# Shaping a nanobody against a DUF4258 domain

A phenylalanine projects from a helix of the target, a DUF4258 domain-containing protein from Planctomycetota, with two glutamates just after it. Here we mutate a nanobody modelled against this aromatic and acidic surface. Every structure and change in binding comes from computation, and none has been observed experimentally.

Target sequence: MQLFQKLKTLVFEERYVIGQHASERLEERGMMEWQAVVGLANGVLLKERLDAQPNPIIEVSQILEDGTRVKAVWSYLGNSGFAKLVTVHYFDEE

Starting nanobody: QVQLVESGGGLVQAGGSLRLSCAASGSISRIYLGGWYRQAPGKQRELVAAILGRGRTIYADSVKGRFTLSRDNAKNTVYLQMNSLKPEDTAVYYCNVFSDDTYWGQGTQVTVSS

Predicted structure:
């Protein structure tokens, strides 16, 4: 839970980057970066993986504006102190 | 304990204006995200506007240019100025805030008559 709160605070302080893979996944469905950002506020934490390599991550269930349900993977970049959106997974692809 | 108190809703004629307020009571350190959602009968709740901790604002396309979101950090209050209102803006408007946790307001009705 502590990593989840930390990452939300970083994201809302605009201390985040969108990873290239995440950007491509968003563009495939016509989704905008801000949807992933704002959607984190009401997201449901699925997992924290403090031991993930190279950086700790969270997996969060989010519902986008059009009702599309996604699993977002956010990491904490220890070197910079920024959050990174690593990827999104669309539940209708499973 | 934090409570969100919404005010400013009501009935207004098309083309009119309303100002919604959402005041966070209790002990909070800072609002990192504040905003408004709305839900019309039979429809899903949708984002109207959000303001981030450093002041970036995000608006739904349907309200850009007509609505302005602002925040008063000293009062822990988020405002939505709604101008040029249309009947399709009719909905229950919900305040949503993240600080130490996520909070929702109880909703305030906005009705725009033609």
């Amino acid at each position: 839970m502590q990593l989840f709160q930390k990452l939300k605070t970083l994201v809302f302080e605009e201390r985040y980057v969108i990873g290239q893979h995440a950007s491509e996944r968003l563009e495939e469905r016509g989704m905008m970066e801000w949807q992933a950002v704002v959607g984190l506020a009401n997201g449901v934490l699925l997992k924290e993986r403090l031991d993930a390599q190279p950086n700790p991550i969270i997996e969060v269930s989010q519902i986008l504006e059009d009702g599309t349900r996604v699993k977002a993977v956010w990491s904490y970049l220890g070197n910079s102190g920024f959050a990174k959106l690593v990827t999104v997974h669309y539940f209708d692809e499973e | 304990q934090v409570q969100l108190v919404e005010s400013g809703g009501g009935l207004v004629q098309a083309g009119g204006s309303l100002r919604l307020s959402c005041a966070a009571s209790g002990s909070i350190s800072r609002i990192y995200l504040g905003g408004w959602y709305r839900q019309a009968p039979g429809k899903q709740r949708e984002l109207v506007a959000a303001i981030l901790g450093r002041g970036r604002t995000i608006y739904a396309d349907s309200v850009k240019g007509r609505f302005t979101l602002s925040r008063d950090n000293a009062k822990n209050t988020v405002y939505l100025q709604m101008n040029s209102l249309k009947p399709e803006d009719t909905a229950v408007y919900y305040c949503n805030v993240f600080s130490d946790d996520t909070y929702w307001g109880q909703g305030t009705q906005v009705t725009v008559s033609s």

Numbering runs sequentially along each chain, without an antibody scheme. Each variant is built on and compared with the working design, the best one so far.

## CDR2 and target E14, E33 and W34

L52I is evaluated for its effect on binding, and the prediction is unfavorable. The binder's L52, in CDR2, packs against target E14, whereas the variant cannot be placed with confidence. Isoleucine branches closer to the backbone than leucine, which may be awkward here. L52 stays.

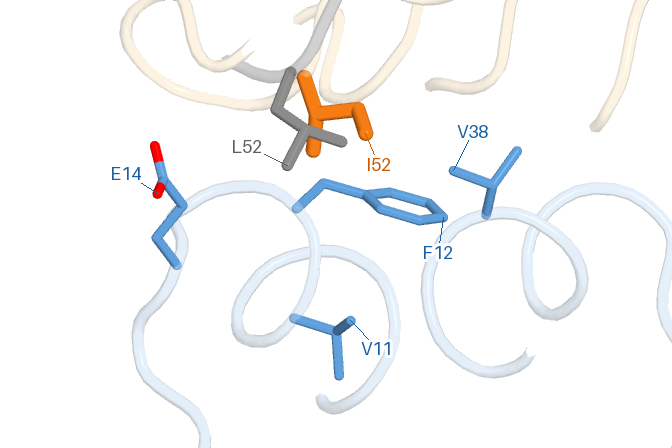
L52I laid onto the earlier pose near target F12 and E14, with the old side chain gray, the new one orange and target residues blue. In every panel, a dashed line is a polar contact in that particular model; the text follows the consensus of the predictions, so the two can differ.

With I58L, the binder is predicted to hold the target far worse. I58 of CDR2 rests against target W34, and the leucine version finds no reliable pose. The two side chains are equally large and similarly hydrophobic, so shape probably matters. I58 stays.

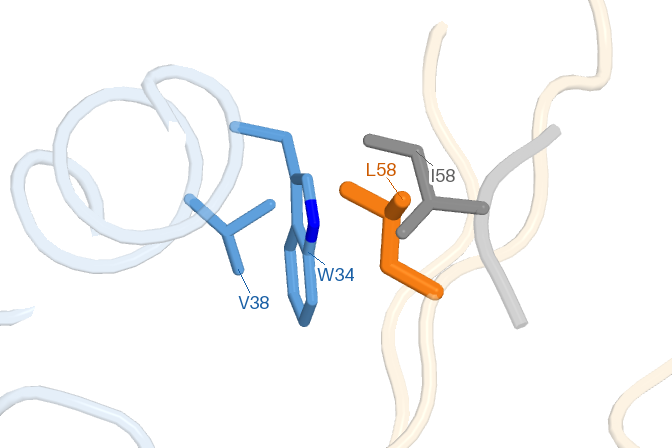
I58L beside target W34 and V38.

Variant R56N is predicted to be strongly affinity-lowering. The binder's R56, also in CDR2, hydrogen-bonds to target Y16 and forms a salt bridge with target E33. The variant has no dependable pose, plausibly because asparagine lacks both the reach and the positive charge. R56 stays.

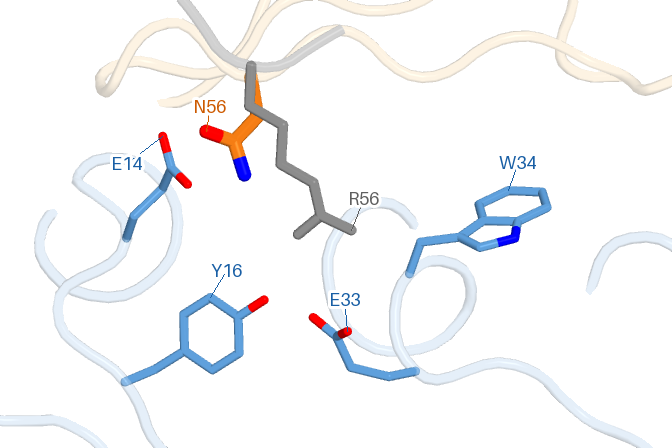
R56N laid onto the earlier pose near target Y16 and E33.

## CDR3, CDR1 and the target's helices

Consider F98R. Relative to the working design, predicted affinity drops sharply. F98 of CDR3 lies against target Q5, K8 and F12, while the arginine variant's placement is uncertain. Giving up a ring and bringing a positive charge near the target's lysine could both be costly. The mutation is dropped.

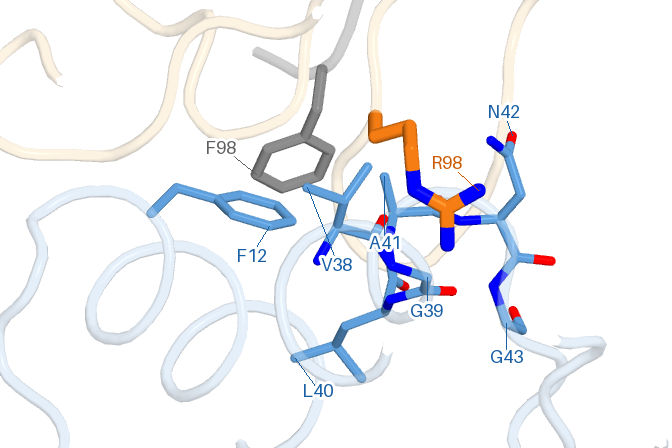
F98R laid onto the earlier pose near target F12, A41 and N42.

Should F98W be adopted, the target is expected to be held much more tightly. The binder's W98 keeps target K8 and F12, and trades Q5 for T9 and A41. Its broader ring system probably covers this surface better while retaining the aromatic character that arginine lacks.

Elsewhere, binder R54, G55 and R56 gain backbone hydrogen bonds to target E14, and binder L47 leaves target V38. F98W enters the working design.

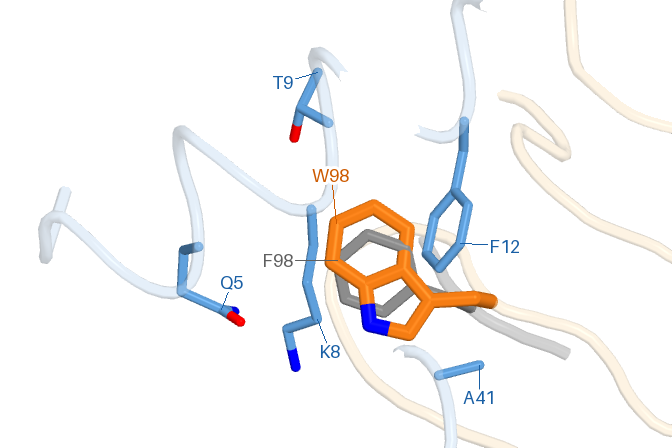
F98W among target Q5, K8, T9, F12 and A41.

For L33Y+D100Y, the computed call is favorable. In CDR1, Y33 retains the leucine's packing on target F12 and V38 and extends to A41. In CDR3, position 100 keeps its backbone hydrogen bond to target Q5. Binder Y37 gains a hydrogen bond to target N42, and binder R56 now leans on target E14, which binder L52 leaves. Binder L47 regains target V38 but loses W34 and its backbone bond to E65.

Better filling by Y33 is a plausible explanation, but the mutations arrive together and neither can take the credit. Both are carried forward.

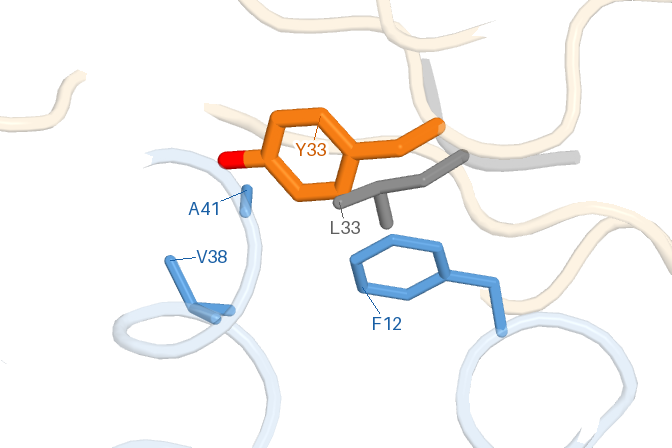
L33Y against target F12, V38 and A41.

The T102N variant is predicted to bind far worse. T102 of CDR3 only grazes target K8, A41 and N42, whereas the asparagine hydrogen-bonds to N42. The contacts do not explain the loss, a reminder that an added hydrogen bond need not improve a design. T102 stays.

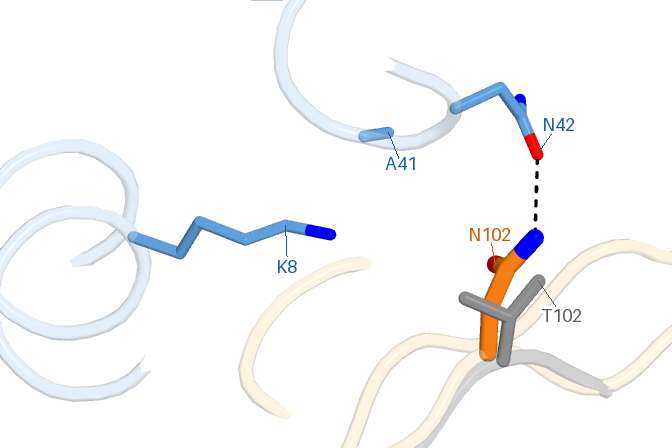
T102N near target K8, A41 and N42.

## CDR2 and CDR1 around target W34 and F12

Variant I58R comes out as affinity-lowering in the prediction. The binder's I58 now packs on target W34 and V38, and arginine keeps only W34. Binder R56 gains a salt bridge with target E14 but loses its hydrogen bond to target Y16. New packing of binder A50 on target V38 and binder R54 on target E14 does not make up the difference.

Together with the leucine result, this suggests that the surface suits isoleucine's particular compact, nonpolar shape. I58 stays.

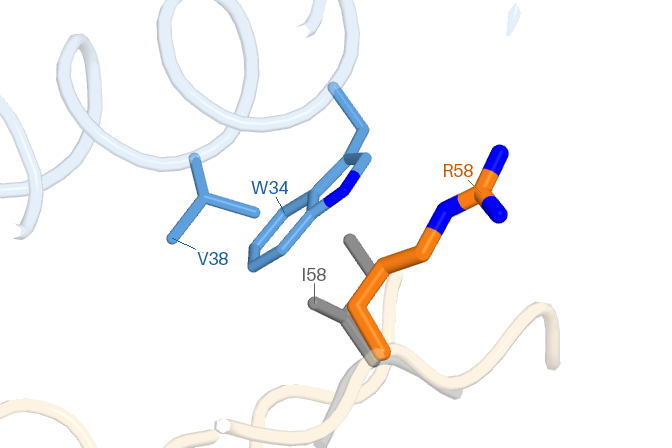
I58R beside target W34 and V38.

Take R30G+Y32N. Computed affinity falls far below that of the working design. In CDR1, R30 forms a salt bridge with target E13 and Y32 lies across target T9, F12 and E13. The variant removes both the charge and the ring, and no trustworthy pose emerges. Either loss could be responsible, and neither mutation is kept.

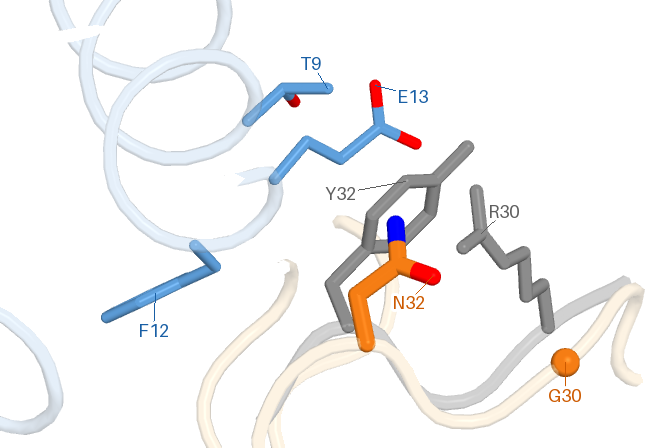
R30G+Y32N laid onto the earlier pose near target T9, F12 and E13.

With Y32W in place, the target is expected to be held much more weakly. The tyrosine's packing on target T9, F12 and E13 gives way to an uncertain pose. Aromatic character alone seems insufficient here, perhaps because tryptophan is too wide. Y32 stays.

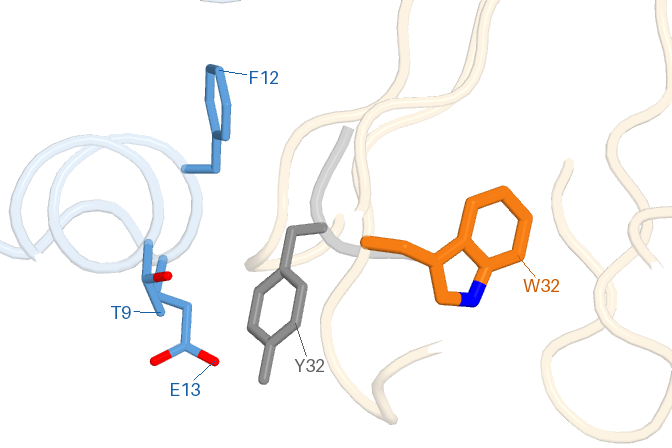
Y32W laid onto the earlier pose near target T9, F12 and E13.

R30K+Y32V receives a strongly unfavorable prediction. Lysine preserves the charge facing target E13, though with a shorter reach, while valine removes the ring lying on target T9, F12 and E13. The variant cannot be docked convincingly, and this pair does not separate the two effects. Both mutations are dropped.

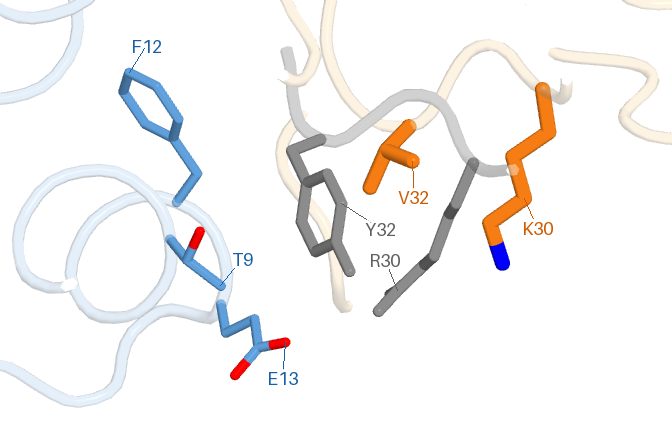
R30K+Y32V near target T9, F12 and E13.

Y33M+G53I yields a binder predicted to be far weaker. In the working design, Y33 packs on target F12, V38 and A41, and G53 of CDR2 makes a backbone-to-backbone hydrogen bond with F12. The variant sits differently, with M33 on target V17 and F82 and I53 on target Y16. Losing the ring or adding a bulky branch may upset the original fit. Neither mutation is kept.

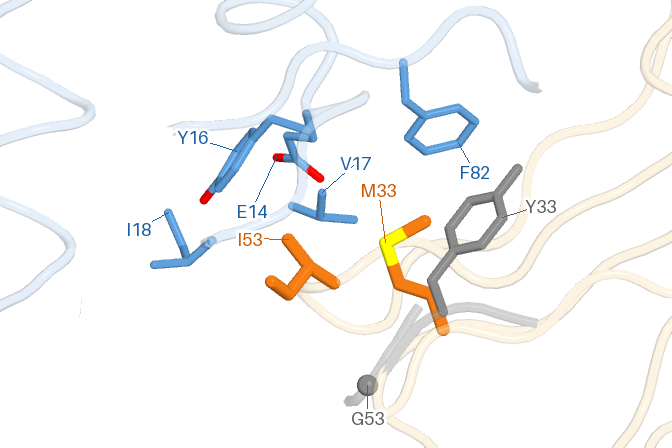
Y33M+G53I near target Y16, V17 and F82, with the old binder laid onto the new pose.

Variant G53A is predicted to be affinity-enhancing. The binder's A53 keeps the backbone hydrogen bond to target F12 and adds packing against target E13. A methyl group probably fills a small space and may steady the loop, without the bulk of isoleucine. G53A joins the working design.

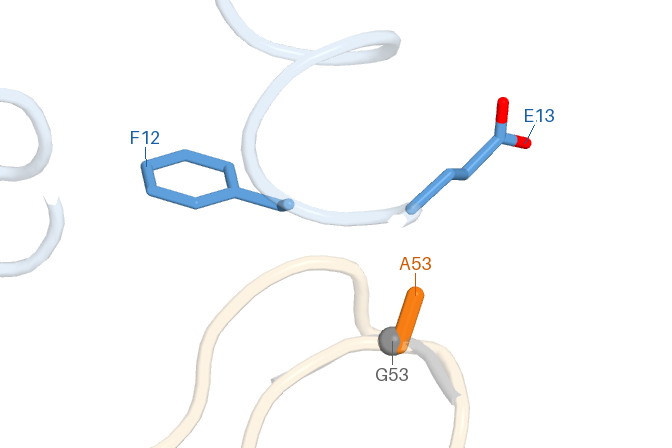
G53A beside target F12 and E13.

Consider Y32V alone. Predicted affinity is greatly lowered. Valine still touches target F12 but no longer reaches T9 or E13. Binder L47 loses its packing on target E65, and binder R54 swaps packing on target E13 for a hydrogen bond to its backbone. Binder A50 and L52 pick up target V38 and E14, respectively.

This mutation is therefore damaging even with binder R30 intact. Since tryptophan also fares badly, the position seems to need tyrosine's size and shape. Y32 stays.

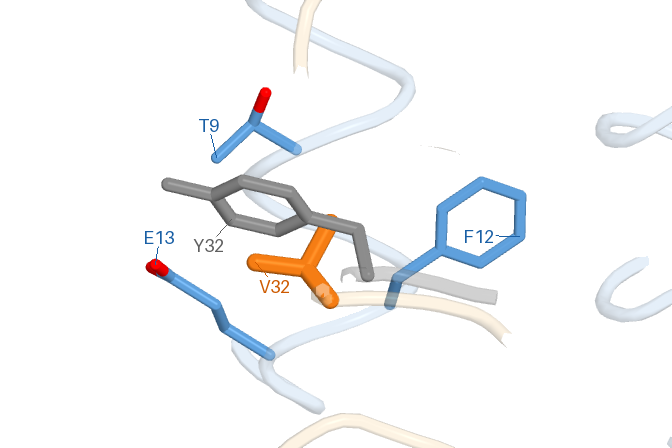
Y32V near target T9, F12 and E13.

## CDR3 at target Q5 and N42

Should Y100Q be adopted, the target is expected to be held about equally tightly. Glutamine preserves the backbone hydrogen bond to target Q5 and replaces the tyrosine's packing on target T9 with a hydrogen bond. The exchange appears roughly even, and the working design keeps Y100.

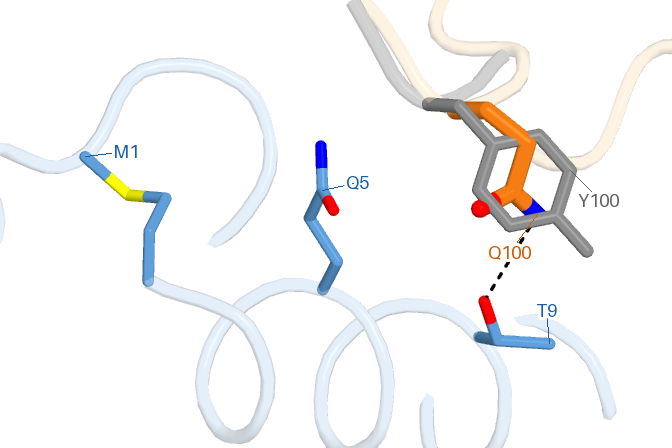
Y100Q near target M1, Q5 and T9.

For Y100S, the computed call is neutral. Serine keeps the backbone bond to target Q5 but loses target T9, and binder L47 slips off target E65. With tyrosine, glutamine and serine all comparable, the backbone probably matters more here than the side chain. Y100 stays.

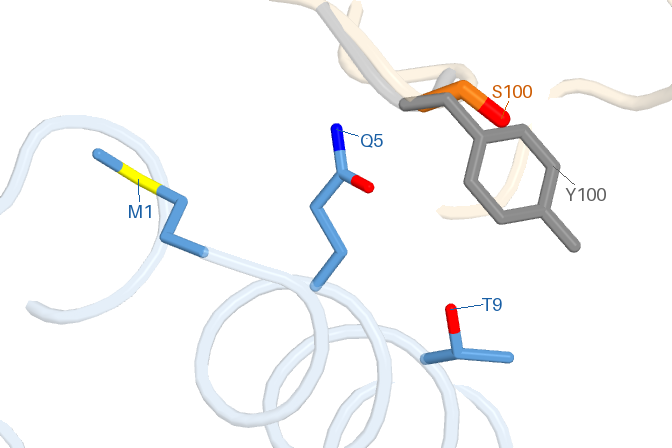
Y100S near target M1, Q5 and T9.

The N96S variant is predicted to bind the target far worse. N96 of CDR3 hydrogen-bonds to target N42, whereas serine makes no consistent contact and the nanobody shifts to another pose. Serine is probably too short to maintain a bond that helps orient the binder. N96 stays.

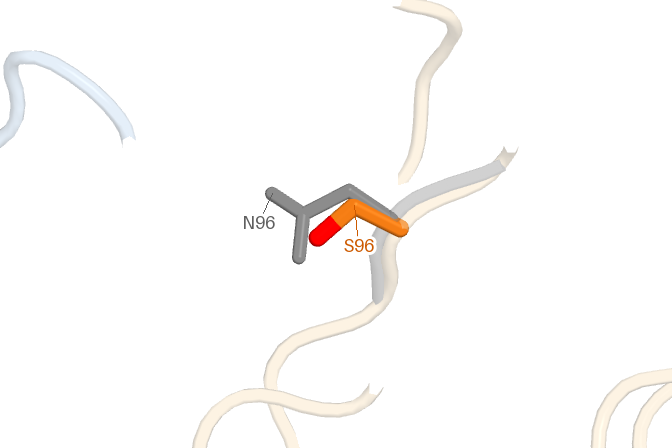
N96S with the old binder laid onto the new pose, where no target residue is close enough to be drawn.

## The whole interface

The best design overall carries L33Y+G53A+F98W+D100Y. It is predicted to bind far better than the starting nanobody, and its interface is modelled with confidence.

Final nanobody: QVQLVESGGGLVQAGGSLRLSCAASGSISRIYYGGWYRQAPGKQRELVAAILARGRTIYADSVKGRFTLSRDNAKNTVYLQMNSLKPEDTAVYYCNVWSYDTYWGQGTQVTVSS

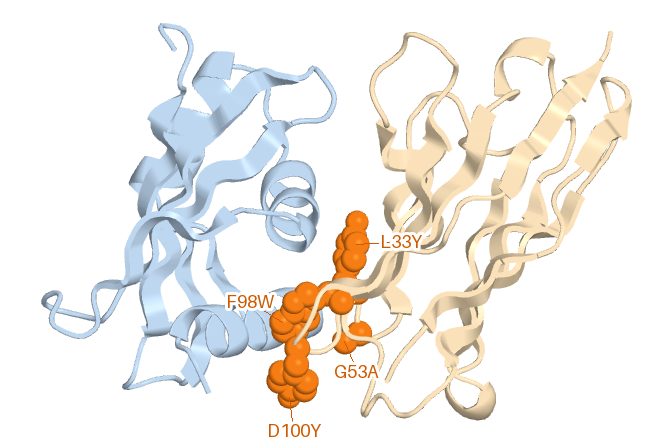
The final complex, with the target pale blue, the binder pale orange and side chains that differ from the start as orange spheres.

The predictions favor surrounding target F12 with fitted rings: tyrosine at binder position 32 and tryptophan at 98, which also covers target Q5, K8 and T9. Binder Y33 links target F12 to V38 and A41, although its benefit is never tested alone. In CDR2, they favor leucine at 52, a small alanine at 53 beside the backbone bond to target F12, and isoleucine at 58 against target W34 and V38.

For polar contacts, the predictions favor arginine at binder position 56, reaching target Y16 and E33, and asparagine at 96 for target N42. Binder R30 pairs with target E13, but its individual worth remains unresolved. Binder position 100 bonds through its backbone and accepts tyrosine, glutamine or serine.

They disfavor swapping leucine and isoleucine at binder positions 52 and 58, arginine at 58 or 98, a smaller or larger side chain at 32, shorter ones at 56 and 96, and asparagine at 102.